# Nanobody variants against free methionine-R-sulfoxide reductase

The target is bacterial free methionine-R-sulfoxide reductase.

Target sequence: MDATSRSASSRPYADIAARLTTSGDRASRMQAVVDALWDALHDKGVSWVGFYLHEGADELTLGPRRDKPACSPIGLHGACGKAFLSRQPLVVRDVAELGANYIACDPRDRSEVVIPVFDERGRCWGVLDVDSHEVGAFDERDVQGLRAVLAAAGL

Starting nanobody, numbered sequentially rather than by an antibody scheme: EVQLVESGGGVVQPGGSLRLSCAASGFTISDYLSYWYRQAAGIERELIASILSDGLTIYVDSVKGRFTISRDNSENTMYLQMNSLRAEDTGLYYCATLLREGFIFREVWGQGTLVTVSS

The predicted pose of the binder on its target:
Amino acid sequence: MDATSRSASSRPYADIAARLTTSGDRASRMQAVVDALWDALHDKGVSWVGFYLHEGADELTLGPRRDKPACSPIGLHGACGKAFLSRQPLVVRDVAELGANYIACDPRDRSEVVIPVFDERGRCWGVLDVDSHEVGAFDERDVQGLRAVLAAAGL
Amino acid sequence: EVQLVESGGGVVQPGGSLRLSCAASGFTISDYLSYWYRQAAGIERELIASILSDGLTIYVDSVKGRFTISRDNSENTMYLQMNSLRAEDTGLYYCATLLREGFIFREVWGQGTLVTVSS
Repeated sequence: MDATSRSASSRPYADIAARLTTSGDRASRMQAVVDALWDALHDKGVSWVGFYLHEGADELTLGPRRDKPACSPIGLHGACGKAFLSRQPLVVRDVAELGANYIACDPRDRSEVVIPVFDERGRCWGVLDVDSHEVGAFDERDVQGLRAVLAAAGL
Repeated sequence: EVQLVESGGGVVQPGGSLRLSCAASGFTISDYLSYWYRQAAGIERELIASILSDGLTIYVDSVKGRFTISRDNSENTMYLQMNSLRAEDTGLYYCATLLREGFIFREVWGQGTLVTVSS
């Protein structure tokens, strides 16, 4: 049952996006995104969702997240840092592939997808990170779905 | 076959300079995010400098102002110019590039080159 409920084809990104608005400040919009994603996806293979923010240091700090805290600050060497530095989404099929670049906050996590976020001038200010306890839980469909959710919140 | 090869390490006195090279083959280095790590004995590798595909550079505070990352696209080579070297800069220096197929990444690492700063 778990494998079929965690496929990207079963995740309702369009429905999630439809519930979001561009109203409010950035912090409230980030909170709305993580709440909507968590509420819809925690039973579809997602173990954690959160933002990491770049506020002028060589590290990222934890922003809004569900359903528990995570490491903060984190260095730029991990998947979140790589997505931020490259300004491109990253899918990590198996965290074991990261080796020394793995930042292990929850030892049960096995895969993740990281989406950079930009201001209206095109400057990257952080990332959205989505984790799973399953290897290979995410693919290109999740990248596009998460981008649509972010866009619906003006992020 | 993709490959990175570092060179230029050696022994220098404090205050001295070295230039490390990272020659890429099998891919175009300027298309990707590339970076330098260093590793002192007994500790984890530390990311110290990055250069993005558009040329933007980022440094950790401990090397900012002393080290310069750059690349020469005609030679497909990335460099780290290290000035005002200190004893704490001693370590193995690795270059790496973040290659991609779609949204899946693959890192290519060099073998490392040793820098020793001692009087």

All structures and binding effects described here are computed predictions rather than measurements.

## CDR1 against the target helix

The first variant carries L33Y, and its predicted binding is far weaker than that of the starting design. Binder L33 rests against target L85 and S86 at the end of a helix, whereas the tyrosine variant has no reliable placement on the target. Space that suits a leucine may be too tight for a long, rigid ring.

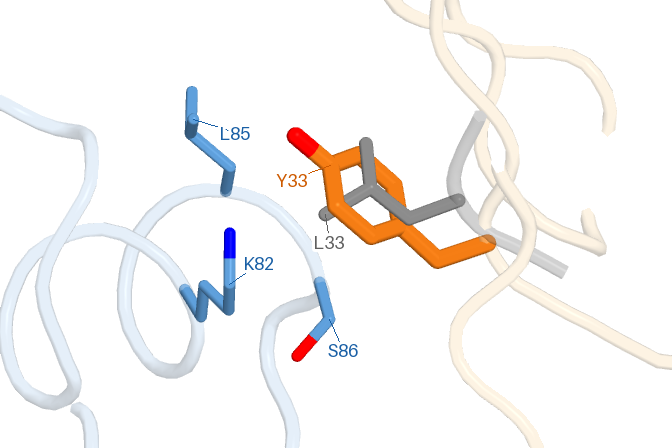
L33Y near target K82, L85 and S86, with the old side chain in gray, the new one in orange and target residues in blue. The close-ups each come from a single predicted structure, whose polar contacts are dashed; some don't hold up in repeat predictions, and the text doesn't count them.

## The CDR3 phenylalanines and the target strand

F103G is predicted to be severely damaging. In the starting design, binder F103 lies against target P89, E140 and V143, and its backbone hydrogen-bonds to that of target V91. No convincing complex emerges with glycine. It could in principle make the same hydrogen bond, but it offers no side chain for packing and probably loosens the loop.

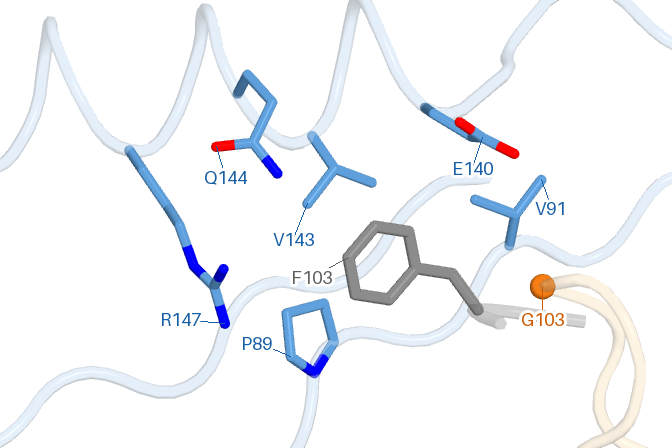
F103G laid onto the earlier design's pose, with target P89, V91, E140 and V143.

Predicted affinity is also much lower with F105R. Binder F105 occupies a hydrophobic patch formed by the target's L90, V92 and L98. The arginine variant cannot be placed with confidence, plausibly because burying a charge among these side chains is costly.

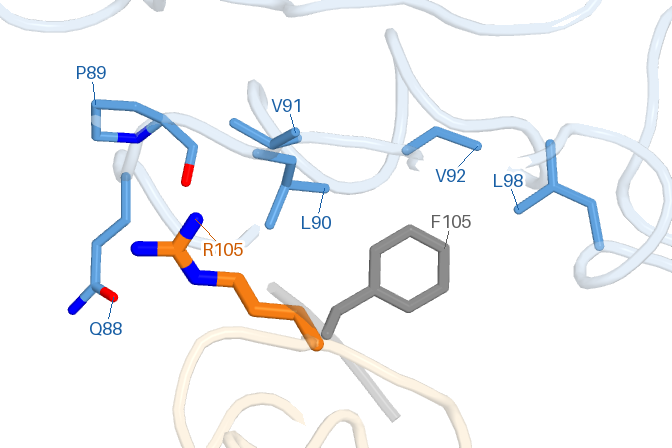
F105R superposed on the earlier design's pose, with target L90, V92 and L98.

## CDR2 at the end of the helix

With the starting design still the running best, L52Y makes predicted binding far weaker. Binder L52 contacts target L85 and R87, and with tyrosine there the binding mode becomes uncertain. The larger side chain may crowd the end of the helix.

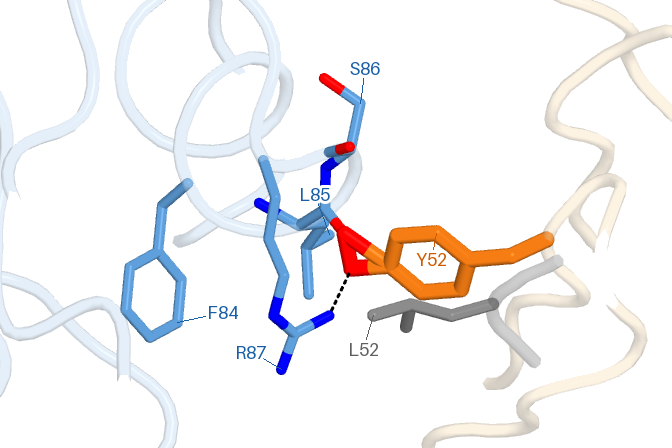
L52Y beside target F84, L85, S86 and R87.

The nearby edit S50L sharply lowers predicted affinity. Binder S50 only grazes target L85, yet leucine leaves the nanobody without a well-defined docking position. A light contact need not mean spare room, and this position may depend on being small.

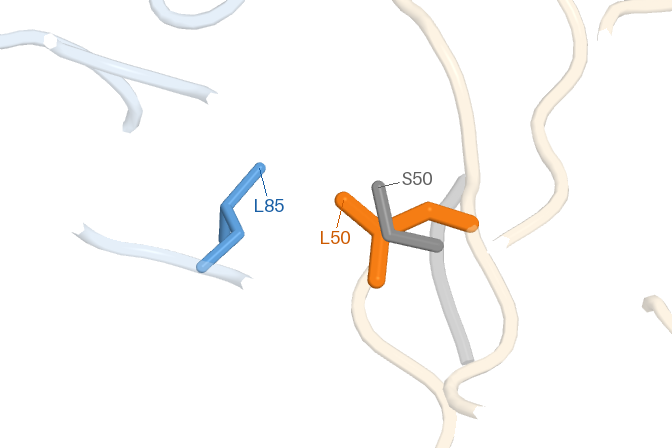
S50L beside target L85.

L52D is predicted to be advantageous, and this variant becomes the running best. Where leucine packed against target L85 and R87, aspartate just brushes L85, S86 and R87. Binder Y37 also loses its hydrogen bonds to target K82 and N101, so the contacts do not readily explain the gain. A shorter, polar side chain may be easier to accommodate here. Its negative charge could also suit R87, although no salt bridge between them appears.

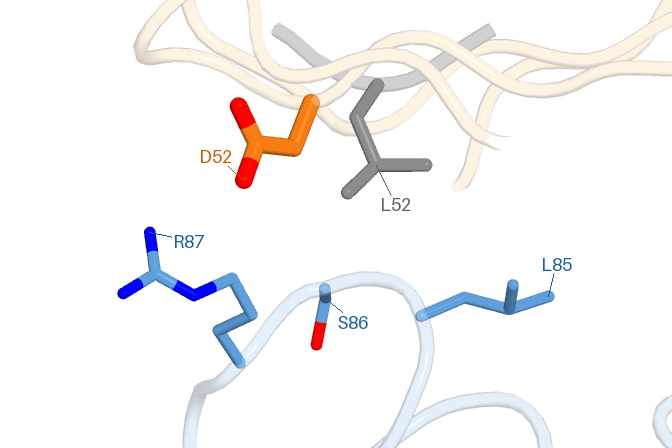
L52D with target L85, S86 and R87.

## The CDR3 backbone along the strand

Adding I104P to the new running best greatly weakens predicted binding. Binder I104 makes only glancing contact with target V91, but the proline variant yields no trustworthy complex. The likely cause lies in the backbone: proline restricts its geometry and removes an amide hydrogen, which could misalign the flanking binder residues F103 and F105.

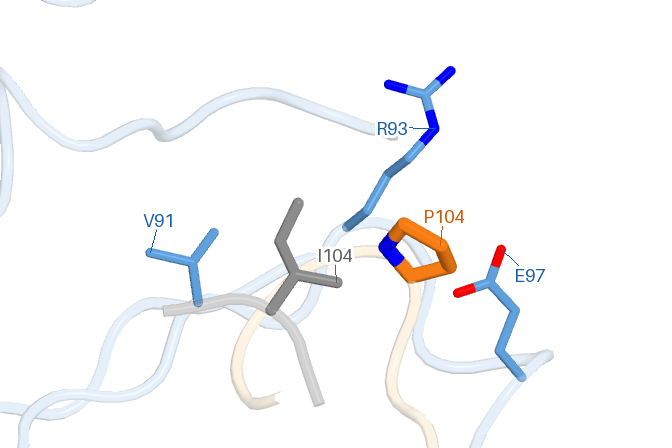
I104P laid onto the earlier design's pose, with target V91, R93 and E97.

## Around target K82, F84 and L85

Together, D52S and I58L raise predicted affinity, and both are carried forward. Binder S52 keeps only a faint contact with target L85, giving up the aspartate's light touches on S86 and R87. At binder position 58, isoleucine was packing against target F84, while leucine reaches both F84 and L85. Better coverage of this hydrophobic surface is a reasonable explanation, but the effects of the two edits cannot be separated.

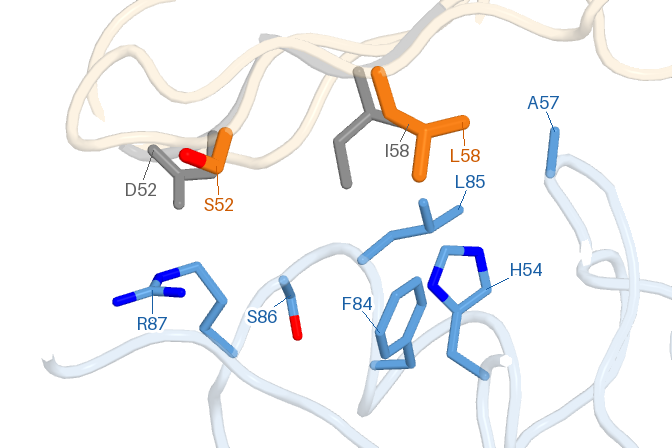
D52S and I58L with target F84, L85, S86 and R87.

Pairing Y59Q with L98I gives weaker predicted binding than the running best. Binder Y59 has no consistent target contact, and glutamine there only skims target D58. Binder I98 lies against target K82, as the leucine did. Meanwhile, binder D61 comes against target D58, gaining a backbone hydrogen bond but bringing like charges close together. Either that repulsion or the altered shape at position 98 could account for the loss.

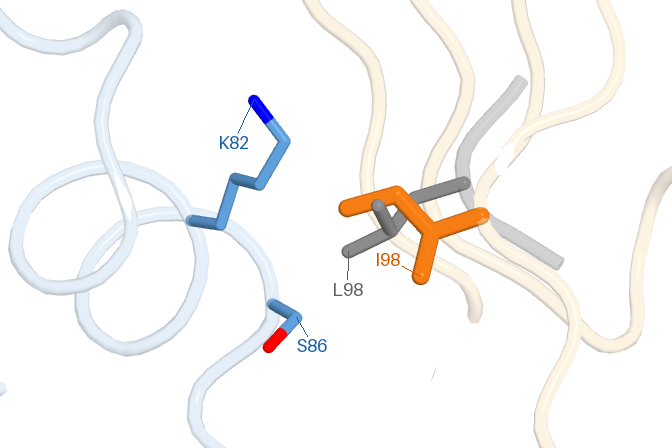
L98I beside target K82 and S86.

## CDR3 across the strand and helix

F103L is predicted to be tolerated, with essentially no change, so the running best keeps its phenylalanine. Leucine retains the packing against target P89, V91, E140 and V143, but loses the contact with L90 and the backbone hydrogen bond to V91. Packing also lapses between binder Y35 and target K82, and between binder I104 and target V91. Set beside the glycine result, this suggests that hydrophobic bulk matters more here than aromaticity or that particular hydrogen bond.

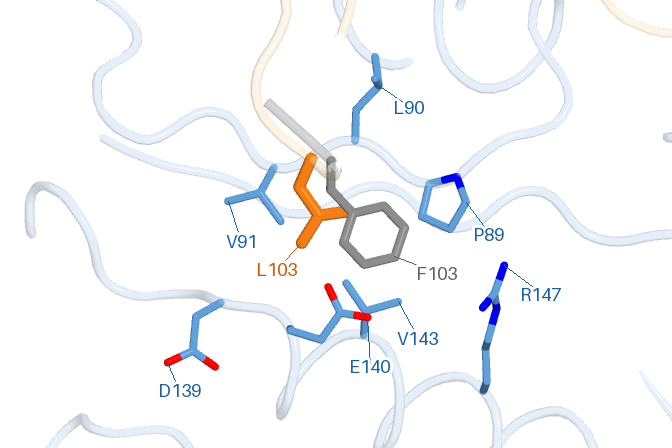
F103L among target P89, L90, V91, E140 and V143.

Predicted affinity drops with L98V. The valine still contacts target K82, which gains packing from binder F105 and loses it from binder Y35. That exchange does not clearly explain the result. Valine, like isoleucine, branches next to the backbone, and it may fit the lysine's aliphatic stem less well than leucine does.

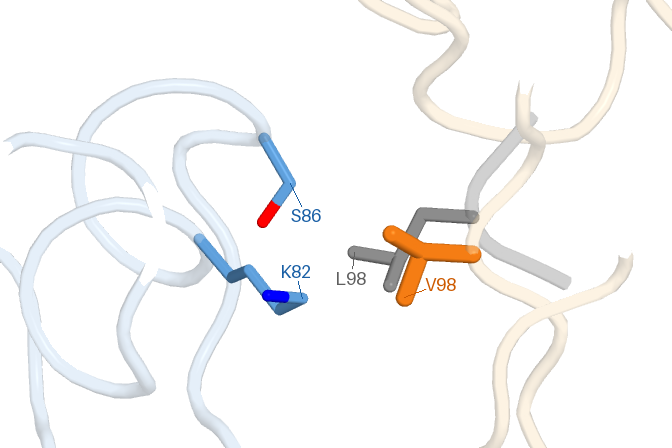
L98V next to target K82 and S86.

## The helix face from K82 to S86

L33D leads to much weaker predicted binding. The binder's leucine covers target L85 and S86, while the aspartate variant has no dependable bound arrangement. A carboxylate pressed against L85 would probably shed water with little compensation.

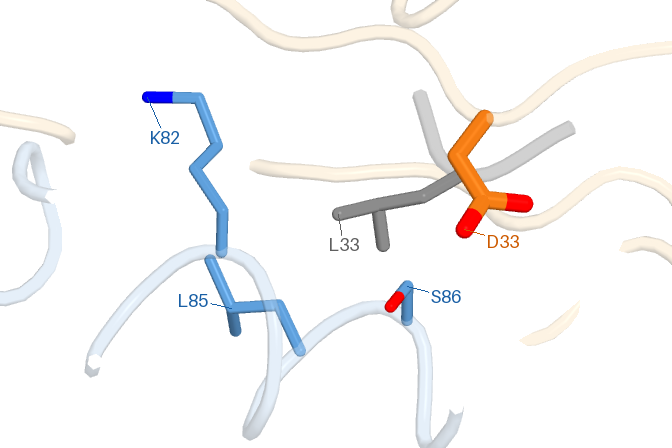
L33D with target K82, L85 and S86.

The combination of L33S and S52Y is predicted to be highly damaging. It removes the leucine that sits on target L85 and S86 and puts a large ring where serine was just touching L85. The resulting complex is too uncertain to interpret. Either edit could be responsible, since other replacements of binder L33, and tyrosine at position 52, each fare badly alone.

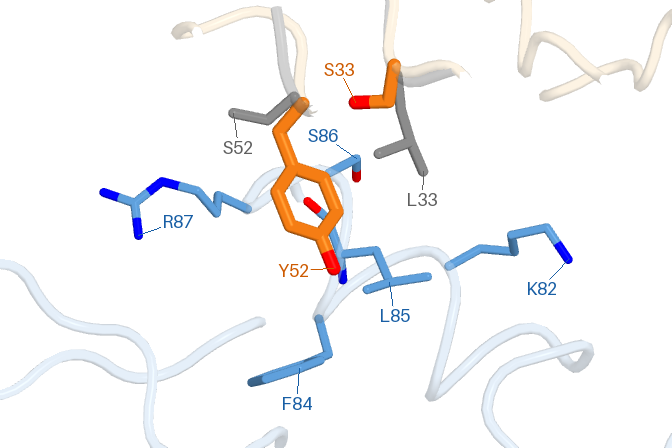
L33S and S52Y laid onto the earlier design's pose, with target K82, L85, S86 and R87.

With L98Y, predicted affinity falls far below that of the running best. Binder L98 packs along target K82, and no credible placement is found once it becomes tyrosine. Since the smaller valine is also unfavorable, this site seems to need a close match in size and shape.

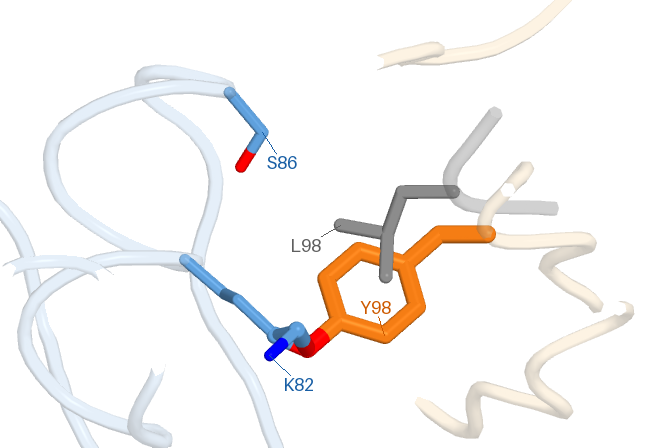
L98Y near target K82 and S86.

## CDR3 at the loop between helix and strand

Combining L98Y with R100Y leaves predicted binding far weaker than in the running best. There, binder L98 contacts target K82, while binder R100 lies against target Q88 and hydrogen-bonds to it and to the backbone of P89. The double variant has no reliable pose in which to follow these contacts. Because L98Y alone is enough for a large loss, this says little about tyrosine at position 100.

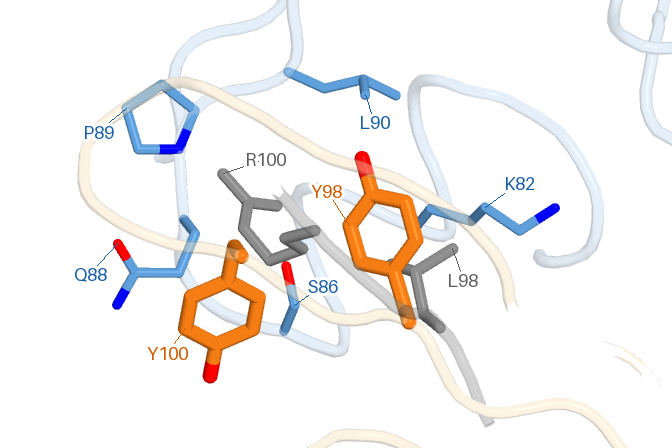
L98Y and R100Y with target K82, S86, Q88, P89 and L90.

R100I makes predicted binding far stronger and joins the running best. Isoleucine gives up the arginine's hydrogen bonds to target Q88 and P89, keeps the packing against Q88 and adds contact with target L90. Binder F105 also gains contact with target K82 as binder Y35 loses it, but the same exchange occurs with L98V and is unlikely to explain the gain alone. More plausibly, isoleucine extends the hydrophobic cluster that binder F103 and F105 form around L90. The lost hydrogen bonds may have been worth little in competition with water.

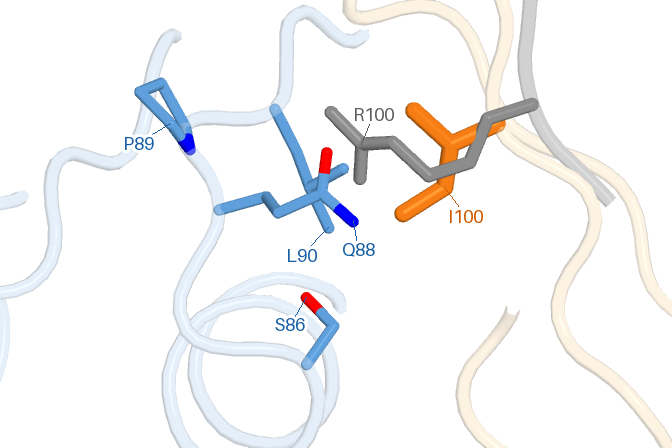
R100I with target S86, Q88, P89 and L90.

## The whole interface

The best design overall differs from the start by L52S, I58L and R100I. Its predicted affinity is far higher than that of the starting nanobody, and its interface is modelled with confidence.

Final sequence: EVQLVESGGGVVQPGGSLRLSCAASGFTISDYLSYWYRQAAGIERELIASISSDGLTLYVDSVKGRFTISRDNSENTMYLQMNSLRAEDTGLYYCATLLIEGFIFREVWGQGTLVTVSS

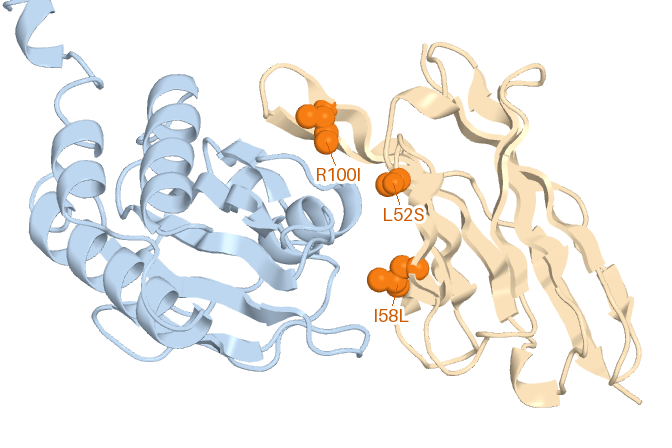
The final complex, with the target in pale blue, the binder in pale orange and the side chains that differ from the start as orange spheres.

The predictions favor a binder whose CDR3 lays hydrophobic side chains over the target's Q88 to V92 segment and its neighbors. That means isoleucine rather than arginine at position 100, phenylalanine or leucine at 103, and phenylalanine at 105. Along the target helix they favor leucines: binder L33 against L85 and S86, and binder L98 against K82. Binder L58, tested only together with S52, covers target F84 and L85. Small polar residues suit binder positions 50 and 52.

Around this packing, the final model has salt bridges from binder D54 to target R87 and from binder E107 to target K82, with E107 also hydrogen-bonding to target N101. No variant tests their importance.

The predictions argue against tyrosine at binder positions 33, 52 and 98, leucine at 50, and valine at 98, all close to the helix. They also disfavor putting charge on the hydrophobic contacts, as aspartate at 33 and arginine at 105 do. Along the strand, they favor keeping a substantial side chain at 103 and avoiding proline at 104.